The surface this nanobody covers lies mostly along the first helix of the target, a replicative helicase loader/inhibitor from Priestia. That helix offers a mixed face, with greasy isoleucine and leucine side chains set among acidic ones and lysines close by. A neighbouring loop and the helix after it form one edge of the site. Everything reported here, contacts and outcomes alike, was computed with a structural model; the effects are likely, but none has been verified by experiment.

Target sequence: MKKIEVIDLLDHLSRIYLGRFKPDERTLDAWYFHLASEKKDEIFNNLKAYVAINKFPPVVSDLLSNQSNLRYFDFDKNFSSGGLDNESKD

Starting nanobody: EVQLVESGGGLVQPGGSLRLSCTTSTSLFSYISVGWYRQAPGKQRELVASISRGGSTDYADSMKGRFTISRDNARNTVFLEMNNLTTEDTAVYYCNAGSEYDDDDSPLYWGQGTQVTVSS

Modelled complex:
Amino acid sequence: MKKIEVIDLLDHLSRIYLGRFKPDERTLDAWYFHLASEKKDEIFNNLKAYVAINKFPPVVSDLLSNQSNLRYFDFDKNFSSGGLDNESKD
Amino acid sequence: EVQLVESGGGLVQPGGSLRLSCTTSTSLFSYISVGWYRQAPGKQRELVASISRGGSTDYADSMKGRFTISRDNARNTVFLEMNNLTTEDTAVYYCNAGSEYDDDDSPLYWGQGTQVTVSS
Repeated sequence: MKKIEVIDLLDHLSRIYLGRFKPDERTLDAWYFHLASEKKDEIFNNLKAYVAINKFPPVVSDLLSNQSNLRYFDFDKNFSSGGLDNESKD
Repeated sequence: EVQLVESGGGLVQPGGSLRLSCTTSTSLFSYISVGWYRQAPGKQRELVASISRGGSTDYADSMKGRFTISRDNARNTVFLEMNNLTTEDTAVYYCNAGSEYDDDDSPLYWGQGTQVTVSS
């Protein structure tokens, strides 16, 4: 991806999450480091899928196709058996 | 998303002046380079001036010191001050957002353009 395309991606996220995602130059540089070798269309498609079901902003790995889904699935599977049980959120 | 809106075009007499504005609402504007381009009827779009994120300016040779580009990052705006206009400056003026390190020929983010007409 070109740097201007990463800027466009981060601006989309800032609008979708209404102030919960506030990218700065350090955000841009970090995301560009990981996204420069990726294809724009693939990343924007992954963005579309992510924001449809998630109320919280992604980290960069959530938009990468190859790794995050497998690890995220493992955490979800362990969630129902783990110590993260306080649903009342005391 | 990066969206650009040009304003300030219009009809002006030869020798007159205009100030064009290119505004975007992105919070990341200070990391964007902006170029002003123009396209006269039947001609190719040509670079007029550009300004880097750091404020470094560049001008096409044909500007001859008549045009000044500047930016106001607090207002997310790039200006083009055009002085001593001639009928040859009649064109649609476009701003373009990019990174000066993206070195391809495919401009990705353009405004809709603003018409400048120099006529007596």

Numbering ran sequentially along each chain. In the starting design, CDR1 covered the middle and edge of the site: Leu28 packed on target Ile7, Leu10, Pro23 and Asp24, Tyr31 on target Glu25 and Leu28, and Ile32 on target Ile4 and Ile7. From CDR2, Arg53 formed a salt bridge with target Glu25. In CDR3, Asp102 reached the start of the helix, Leu108 lay against target Glu5, and Tyr109 packed on target Ile4 and Asp8 while hydrogen-bonding to Asp8. Framework residues Glu1 and Val2 added backbone hydrogen bonds to target Asp11 and Asp8.

## Mutant 1: G98N/L108D

Applied to this binder, G98N/L108D, both in CDR3, was predicted to be neutral for binding the target, so the working design stayed as it was. Gly98 had only grazed target Ile4, and Asn98 did the same. At 108, the leucine's packing on target Glu5 gave way to an aspartate that formed a salt bridge with target Lys40 but sat near the like-charged Glu5. The attraction and the repulsion may have roughly cancelled.

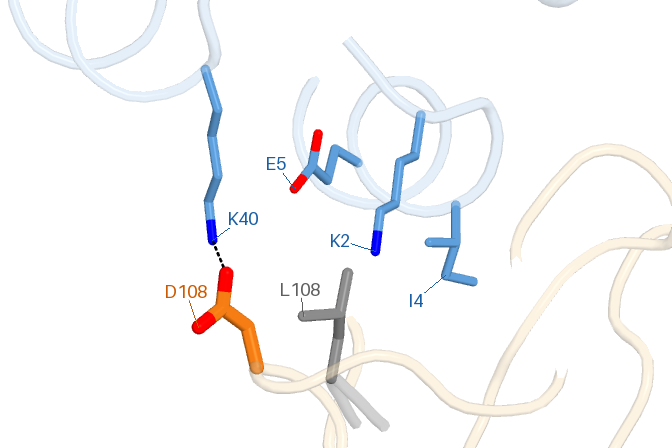
L108D is shown in close-up, old side chain gray, new one orange and target residues Lys2, Ile4, Glu5 and Lys40 blue. The close-ups each come from a single predicted structure, whose polar contacts are dashed; some don't hold up in repeat predictions, and the text doesn't count them.

## Mutant 2: S27N

The binder bearing S27N was predicted to underperform the working design, which was kept. Ser27 sat in CDR1 and made only light contact with target Asp11 and Ser14. The model gave no reliable placement for Asn27, so its contacts could not be read. One plausible reason is size: asparagine is bulkier than serine, and this spot may have had little room for it.

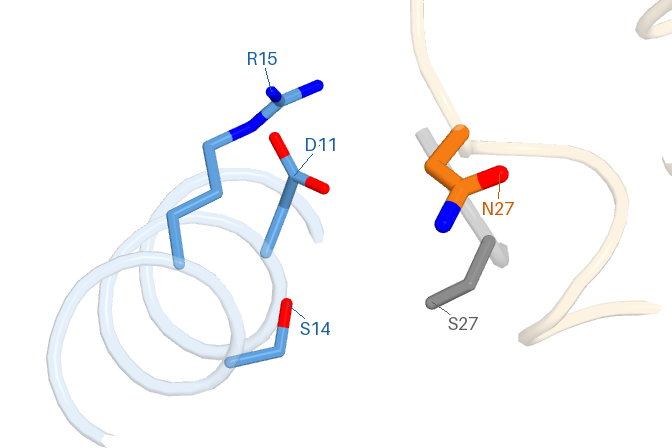
S27N is shown in close-up with target residues Asp11, Ser14 and Arg15.

## Mutant 3: A97Y/L108F

The predicted call on A97Y/L108F, a pair in CDR3, was reduced binding, and neither change was carried forward. Ala97 had been a small residue just touching target Ile4, while Leu108 packed on target Glu5. Both replacements were larger and aromatic, and neither was positioned with any confidence. Crowding is a reasonable suspicion, but the pair was tested together, so the loss cannot be assigned to either substitution.

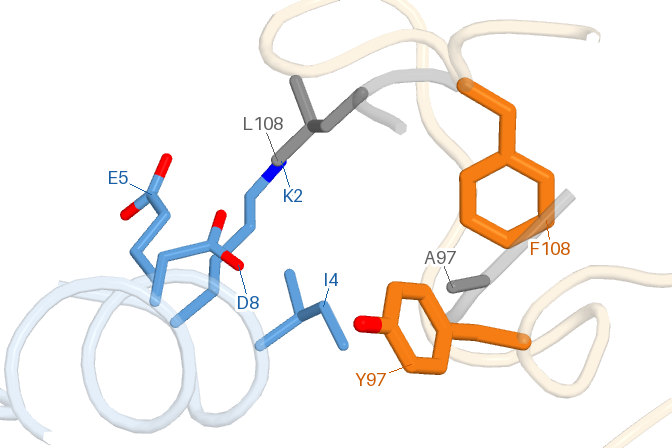
A97Y and L108F are shown in close-up with target residues Lys2, Ile4, Glu5 and Asp8.

## Mutant 4: D102E/D104Y

Introduced into the binder, D102E/D104Y gave a predicted affinity that was compromised, and the working design stood. Asp102, in CDR3, had packed on target Lys2 and used its side chain to hydrogen-bond to the backbone of target Lys3 and Ile4. Asp104 had no steady contact with the target. D102E kept the negative charge on a longer side chain, whereas D104Y replaced a charge with a large ring. The new side chains could not be placed dependably, and the contacts did not show which one did the harm.

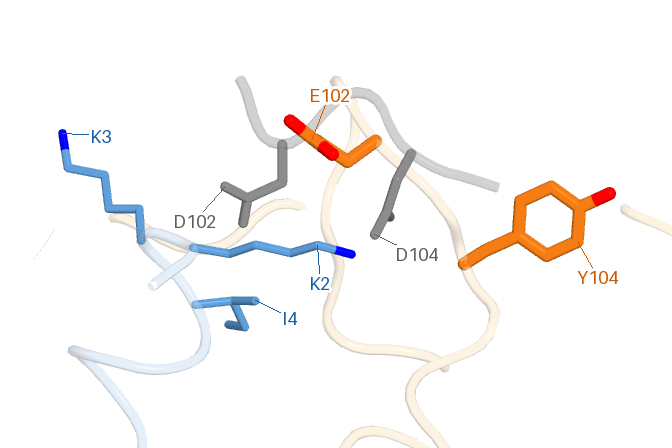
D102E and D104Y are shown in close-up with target residues Lys2, Lys3 and Ile4.

## Mutant 5: R53Y/D102Y

R53Y/D102Y was predicted to leave the binder weaker, so both original residues were retained. Arg53 in CDR2 had paired with target Glu25, and Asp102 in CDR3 had held the backbone at target Lys3 and Ile4 beside the positive Lys2. Tyrosine carries no charge to replace either one. Losing charge opposite charged partners probably contributed, although the variant's own contacts were uncertain and the two effects were not separated.

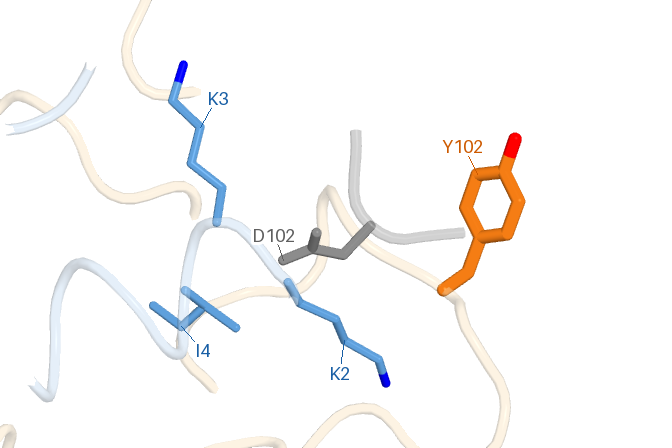
D102Y is shown in close-up, laid onto the earlier design's pose, with target residues Lys2, Lys3 and Ile4.

## Mutant 6: T26S/D102E

The T26S/D102E mutant was predicted to bind the target just as the working design did, and the working design was left unchanged. In CDR1, Ser26 kept the hydrogen bond to target Asp11 but lost the packing that Thr26 had made there. In CDR3, Glu102 still packed on target Lys2 and bonded to the backbone of Lys3, but no longer to that of Ile4. The backbone hydrogen bond from binder Glu1 to target Asp11 also disappeared. Both substitutions preserved the chemical character of the original residue, which may be why these small losses cost so little.

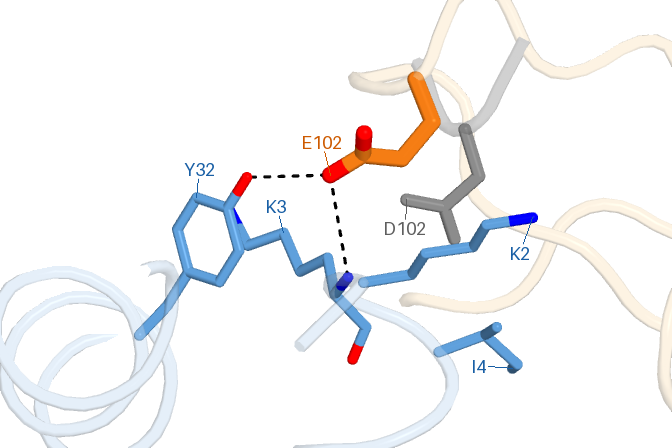
D102E is shown in close-up with target residues Lys2, Lys3, Ile4 and Tyr32.

## Mutant 7: D104S/Y109I

Applied to this binder, D104S/Y109I was predicted to be detrimental to binding the target, and the working design remained in place. Asp104 had made no steady contact from its place in CDR3. Tyr109, near the end of that loop, had packed on target Ile4 and Asp8 and hydrogen-bonded to Asp8. Isoleucine is greasy but cannot offer a side-chain hydrogen bond, so the loss of that bond is a likely factor. The pose of the variant was unclear, and D104S may also have played a part.

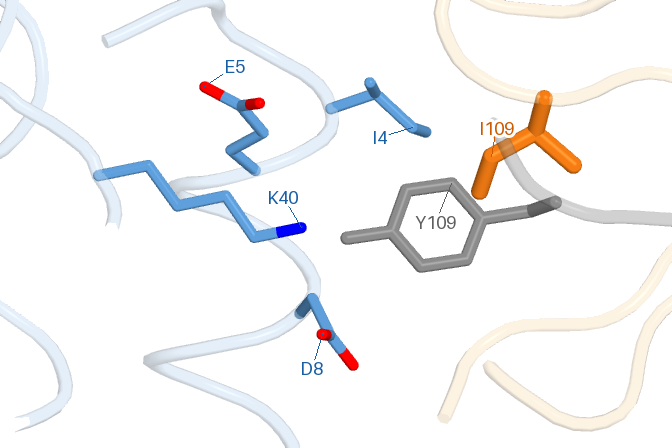
Y109I is shown in close-up with target residues Ile4, Glu5, Asp8 and Lys40.

## Mutant 8: L108D

The binder bearing L108D was predicted to perform like the working design, which was not replaced. This was the CDR3 change from the first mutant, now on its own. Again the packing of Leu108 on target Glu5 was exchanged for a salt bridge from Asp108 to target Lys40, with Glu5 uncomfortably close. The matching result suggests that G98N had added little either way in the earlier pair.

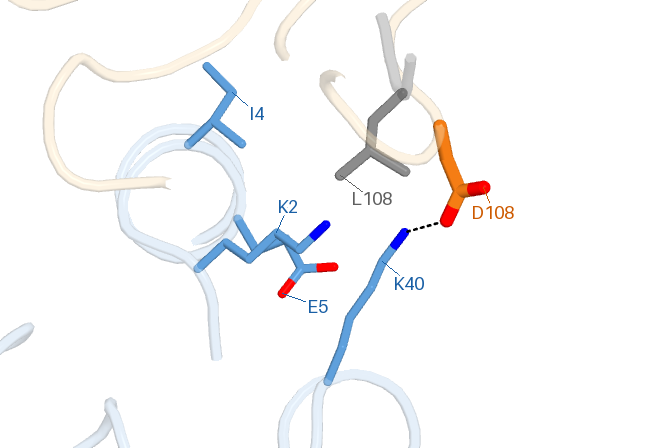
L108D is shown in close-up with target residues Lys2, Ile4, Glu5 and Lys40.

## Mutant 9: Y31L

For Y31L, the predicted call was reduced binding, and Tyr31 was kept. This CDR1 residue had packed on target Glu25 and Leu28 at the edge of the site. Leucine is also hydrophobic, but it is smaller and has no aromatic ring. Its contacts were not modelled clearly; the likeliest reading is that greasiness alone did not make up for the lost ring.

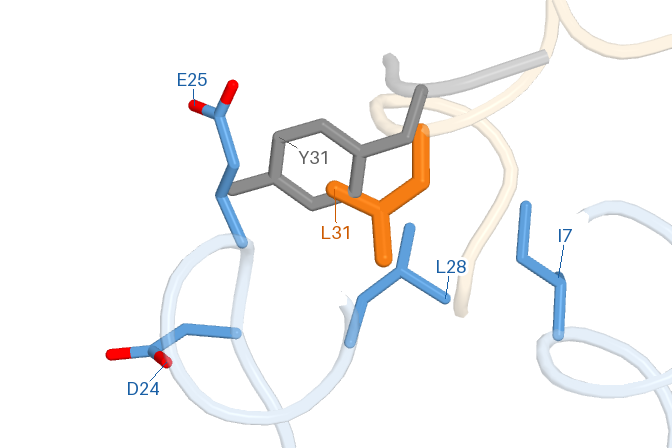
Y31L is shown in close-up with target residues Ile7, Asp24, Glu25 and Leu28.

## Mutant 10: Y31T

Introduced into the binder, Y31T gave a predicted affinity that was compromised, and the working design was again retained. The same CDR1 position, beside target Glu25 and Leu28, now held a short side chain with a hydroxyl group but no ring. Its placement was too uncertain to interpret in detail. Too little side chain to cover this edge is a fair inference.

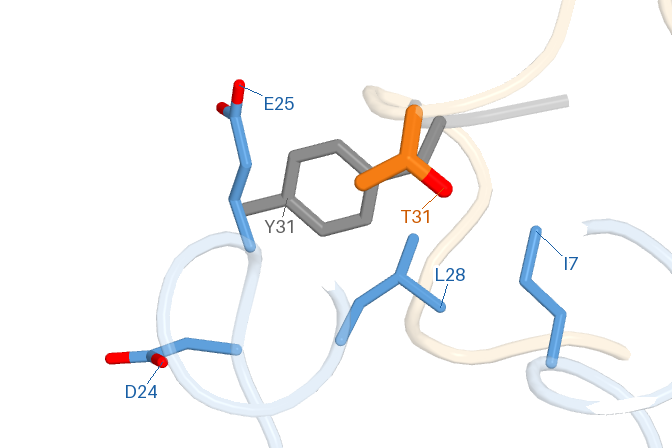
Y31T is shown in close-up with target residues Ile7, Asp24, Glu25 and Leu28.

## Mutant 11: Y31W/L108D

Y31W/L108D was predicted to leave the binder much stronger, and both substitutions were carried into a new working design. In CDR1, Trp31 kept the contacts with target Glu25 and Leu28 and extended them to Ile7, Pro23 and Asp24. In CDR3, Asp108 again paired with target Lys40 near Glu5. Binder Asp105 gained a backbone hydrogen bond to target Lys2, and binder Tyr109 gained a hydrogen bond to Lys40, while binder Ser25 lost its bond to target Arg15. Because L108D had been neutral alone, the gain points towards the broader aromatic surface of tryptophan, though the pair could also have worked together.

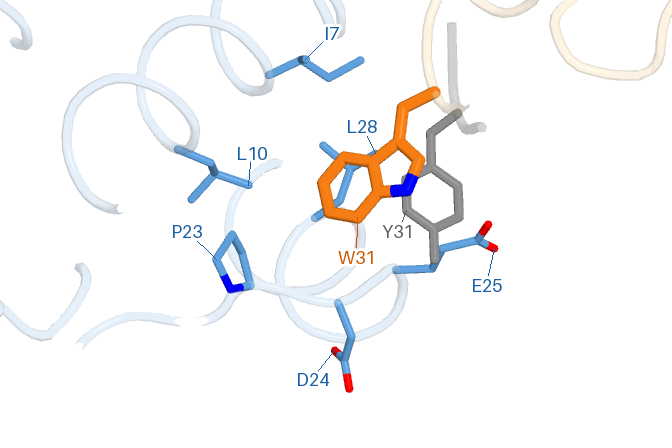
Y31W is shown in close-up with target residues Ile7, Leu10, Pro23, Asp24, Glu25 and Leu28.

## Mutant 12: G98P/W31Y

The G98P/W31Y mutant was predicted to bind the target far less avidly than the working design, which kept Gly98 and Trp31. W31Y put back the smaller ring in CDR1, giving up some of the surface that had covered target Ile7, Pro23, Asp24, Glu25 and Leu28. G98P placed a rigid proline in CDR3, where glycine had only grazed target Ile4. Either could have hurt, and without a trustworthy pose their shares remained unknown.

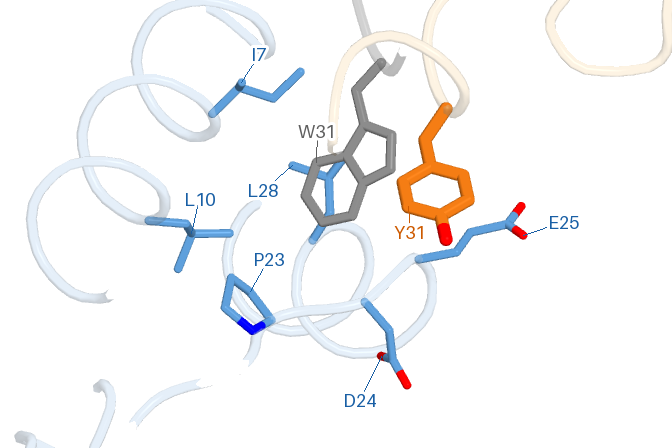
W31Y is shown in close-up with target residues Ile7, Leu10, Pro23, Asp24, Glu25 and Leu28.

## Mutant 13: W31N/Y109K

Applied to this binder, W31N/Y109K was predicted to be strongly detrimental to binding the target, so neither substitution was kept. Trp31 had covered the edge of the site from CDR1. Tyr109, in CDR3, had packed on target Ile4, Glu5 and Asp8 and hydrogen-bonded to Asp8 and Lys40. The pair removed both aromatic side chains, a probable cause of the large loss, but the new contacts were unresolved and the individual costs could not be told apart.

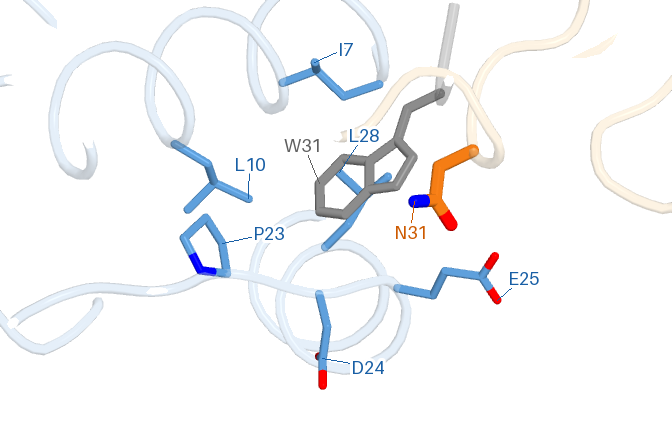
W31N is shown in close-up with target residues Ile7, Leu10, Pro23, Asp24, Glu25 and Leu28.

## Mutant 14: A97P

The binder bearing A97P was predicted to fall far short of the working design, and Ala97 stayed. The alanine, at the start of CDR3, had made only slight contact with target Ile4, so lost contact there does not readily explain so large an effect. Proline restricts the backbone, and a disturbed loop is the more plausible reason, though the uncertain pose could not confirm it.

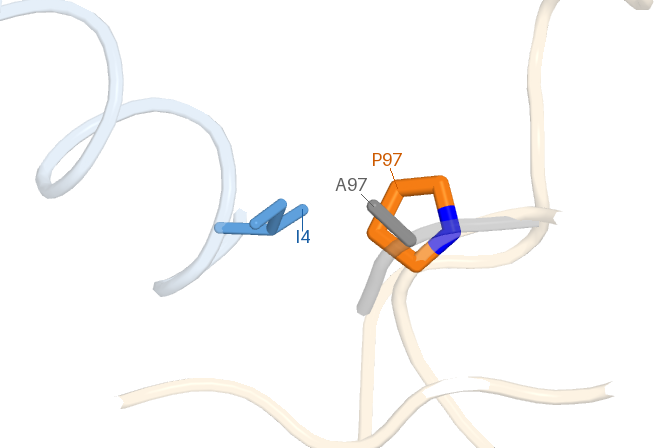
A97P is shown in close-up, laid onto the earlier design's pose, with target residue Ile4.

## Mutant 15: L28F/D105N

The predicted call on L28F/D105N was enhanced binding, and both substitutions joined the working design. In CDR1, Leu28 had packed on target Ile7, Leu10 and Asp11; Phe28 shifted to Asp11, Ser14 and Pro23. In CDR3, Asp105 had made a backbone hydrogen bond to target Lys2, whereas Asn105 made only passing contact with it. The larger aromatic surface of phenylalanine may have helped, but the contacts did not settle how the gain was shared.

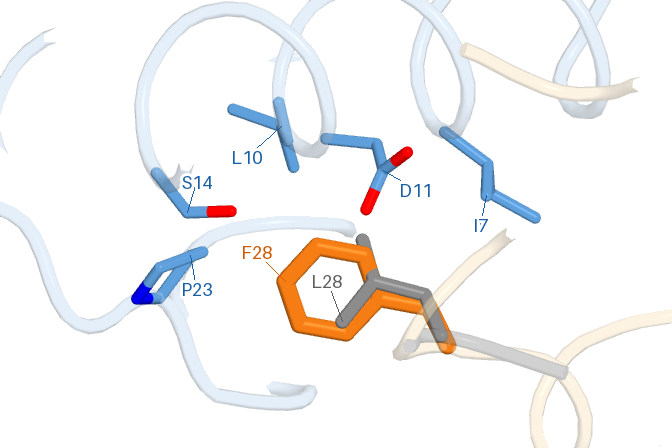
L28F is shown in close-up with target residues Ile7, Leu10, Asp11, Ser14 and Pro23.

## Mutant 16: S99A

S99A was predicted to leave the binder stronger, and it was carried forward. Ser99, in CDR3, had packed on target Lys3; Ala99 packed on both Lys3 and Ile4, while binder Tyr101 lost its packing on Lys3. Swapping a polar hydroxyl for a plain methyl probably suited the greasy side chain of Ile4.

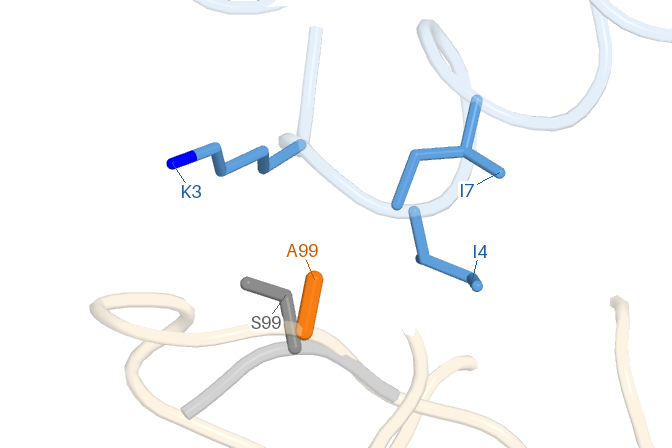
S99A is shown in close-up with target residues Lys3, Ile4 and Ile7.

## The final design

The S99A mutant was the best of the run. It carried L28F, Y31W, S99A, D105N and L108D, and was predicted to bind far better than the starting nanobody, with moderate confidence in its modelled interface. There, the backbone hydrogen bond from binder Asn105 to target Lys2 was present again.

Final nanobody: EVQLVESGGGLVQPGGSLRLSCTTSTSFFSWISVGWYRQAPGKQRELVASISRGGSTDYADSMKGRFTISRDNARNTVFLEMNNLTTEDTAVYYCNAGAEYDDDNSPDYWGQGTQVTVSS

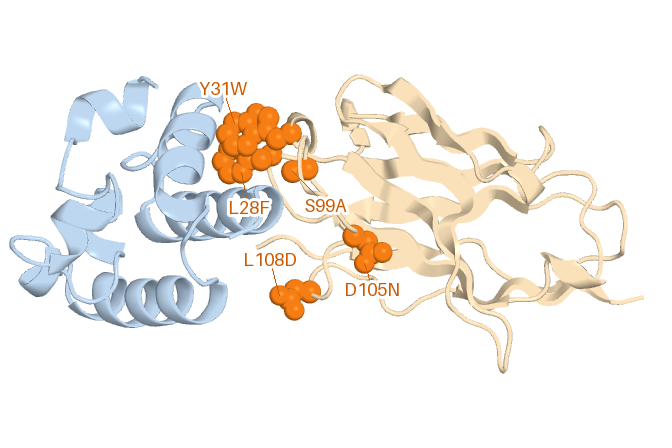
The whole final complex is shown with the target in pale blue, the binder in pale orange and the side chains that differ from the start as orange spheres.

## What this target wants from a binder

The predictions favored a broad aromatic at binder position 31, over target Ile7, Pro23, Asp24, Glu25 and Leu28. Tryptophan looked best, and leucine and threonine both fell short of tyrosine. Phenylalanine at 28 was favored alongside D105N, so its own share was unproven.

In CDR3, the predictions favored an acid at 102, near target Lys2 and the backbone at the start of the helix. Aspartate served well, and glutamate was tolerated alongside T26S. Tyrosine at 109 combined packing with hydrogen bonding; isoleucine and lysine appeared only in losing pairs. At 108, aspartate matched leucine, exchanging packing for a salt bridge with target Lys40. A small, nonpolar alanine was favored at 99.

Arg53 appeared worth keeping opposite target Glu25, though it was replaced only together with Asp102. The clearest things to avoid were proline at 97 and asparagine at 27, each of which was predicted to weaken binding on its own. Bulk at 97 and proline at 98 were also doubtful, but each was tested only with another change.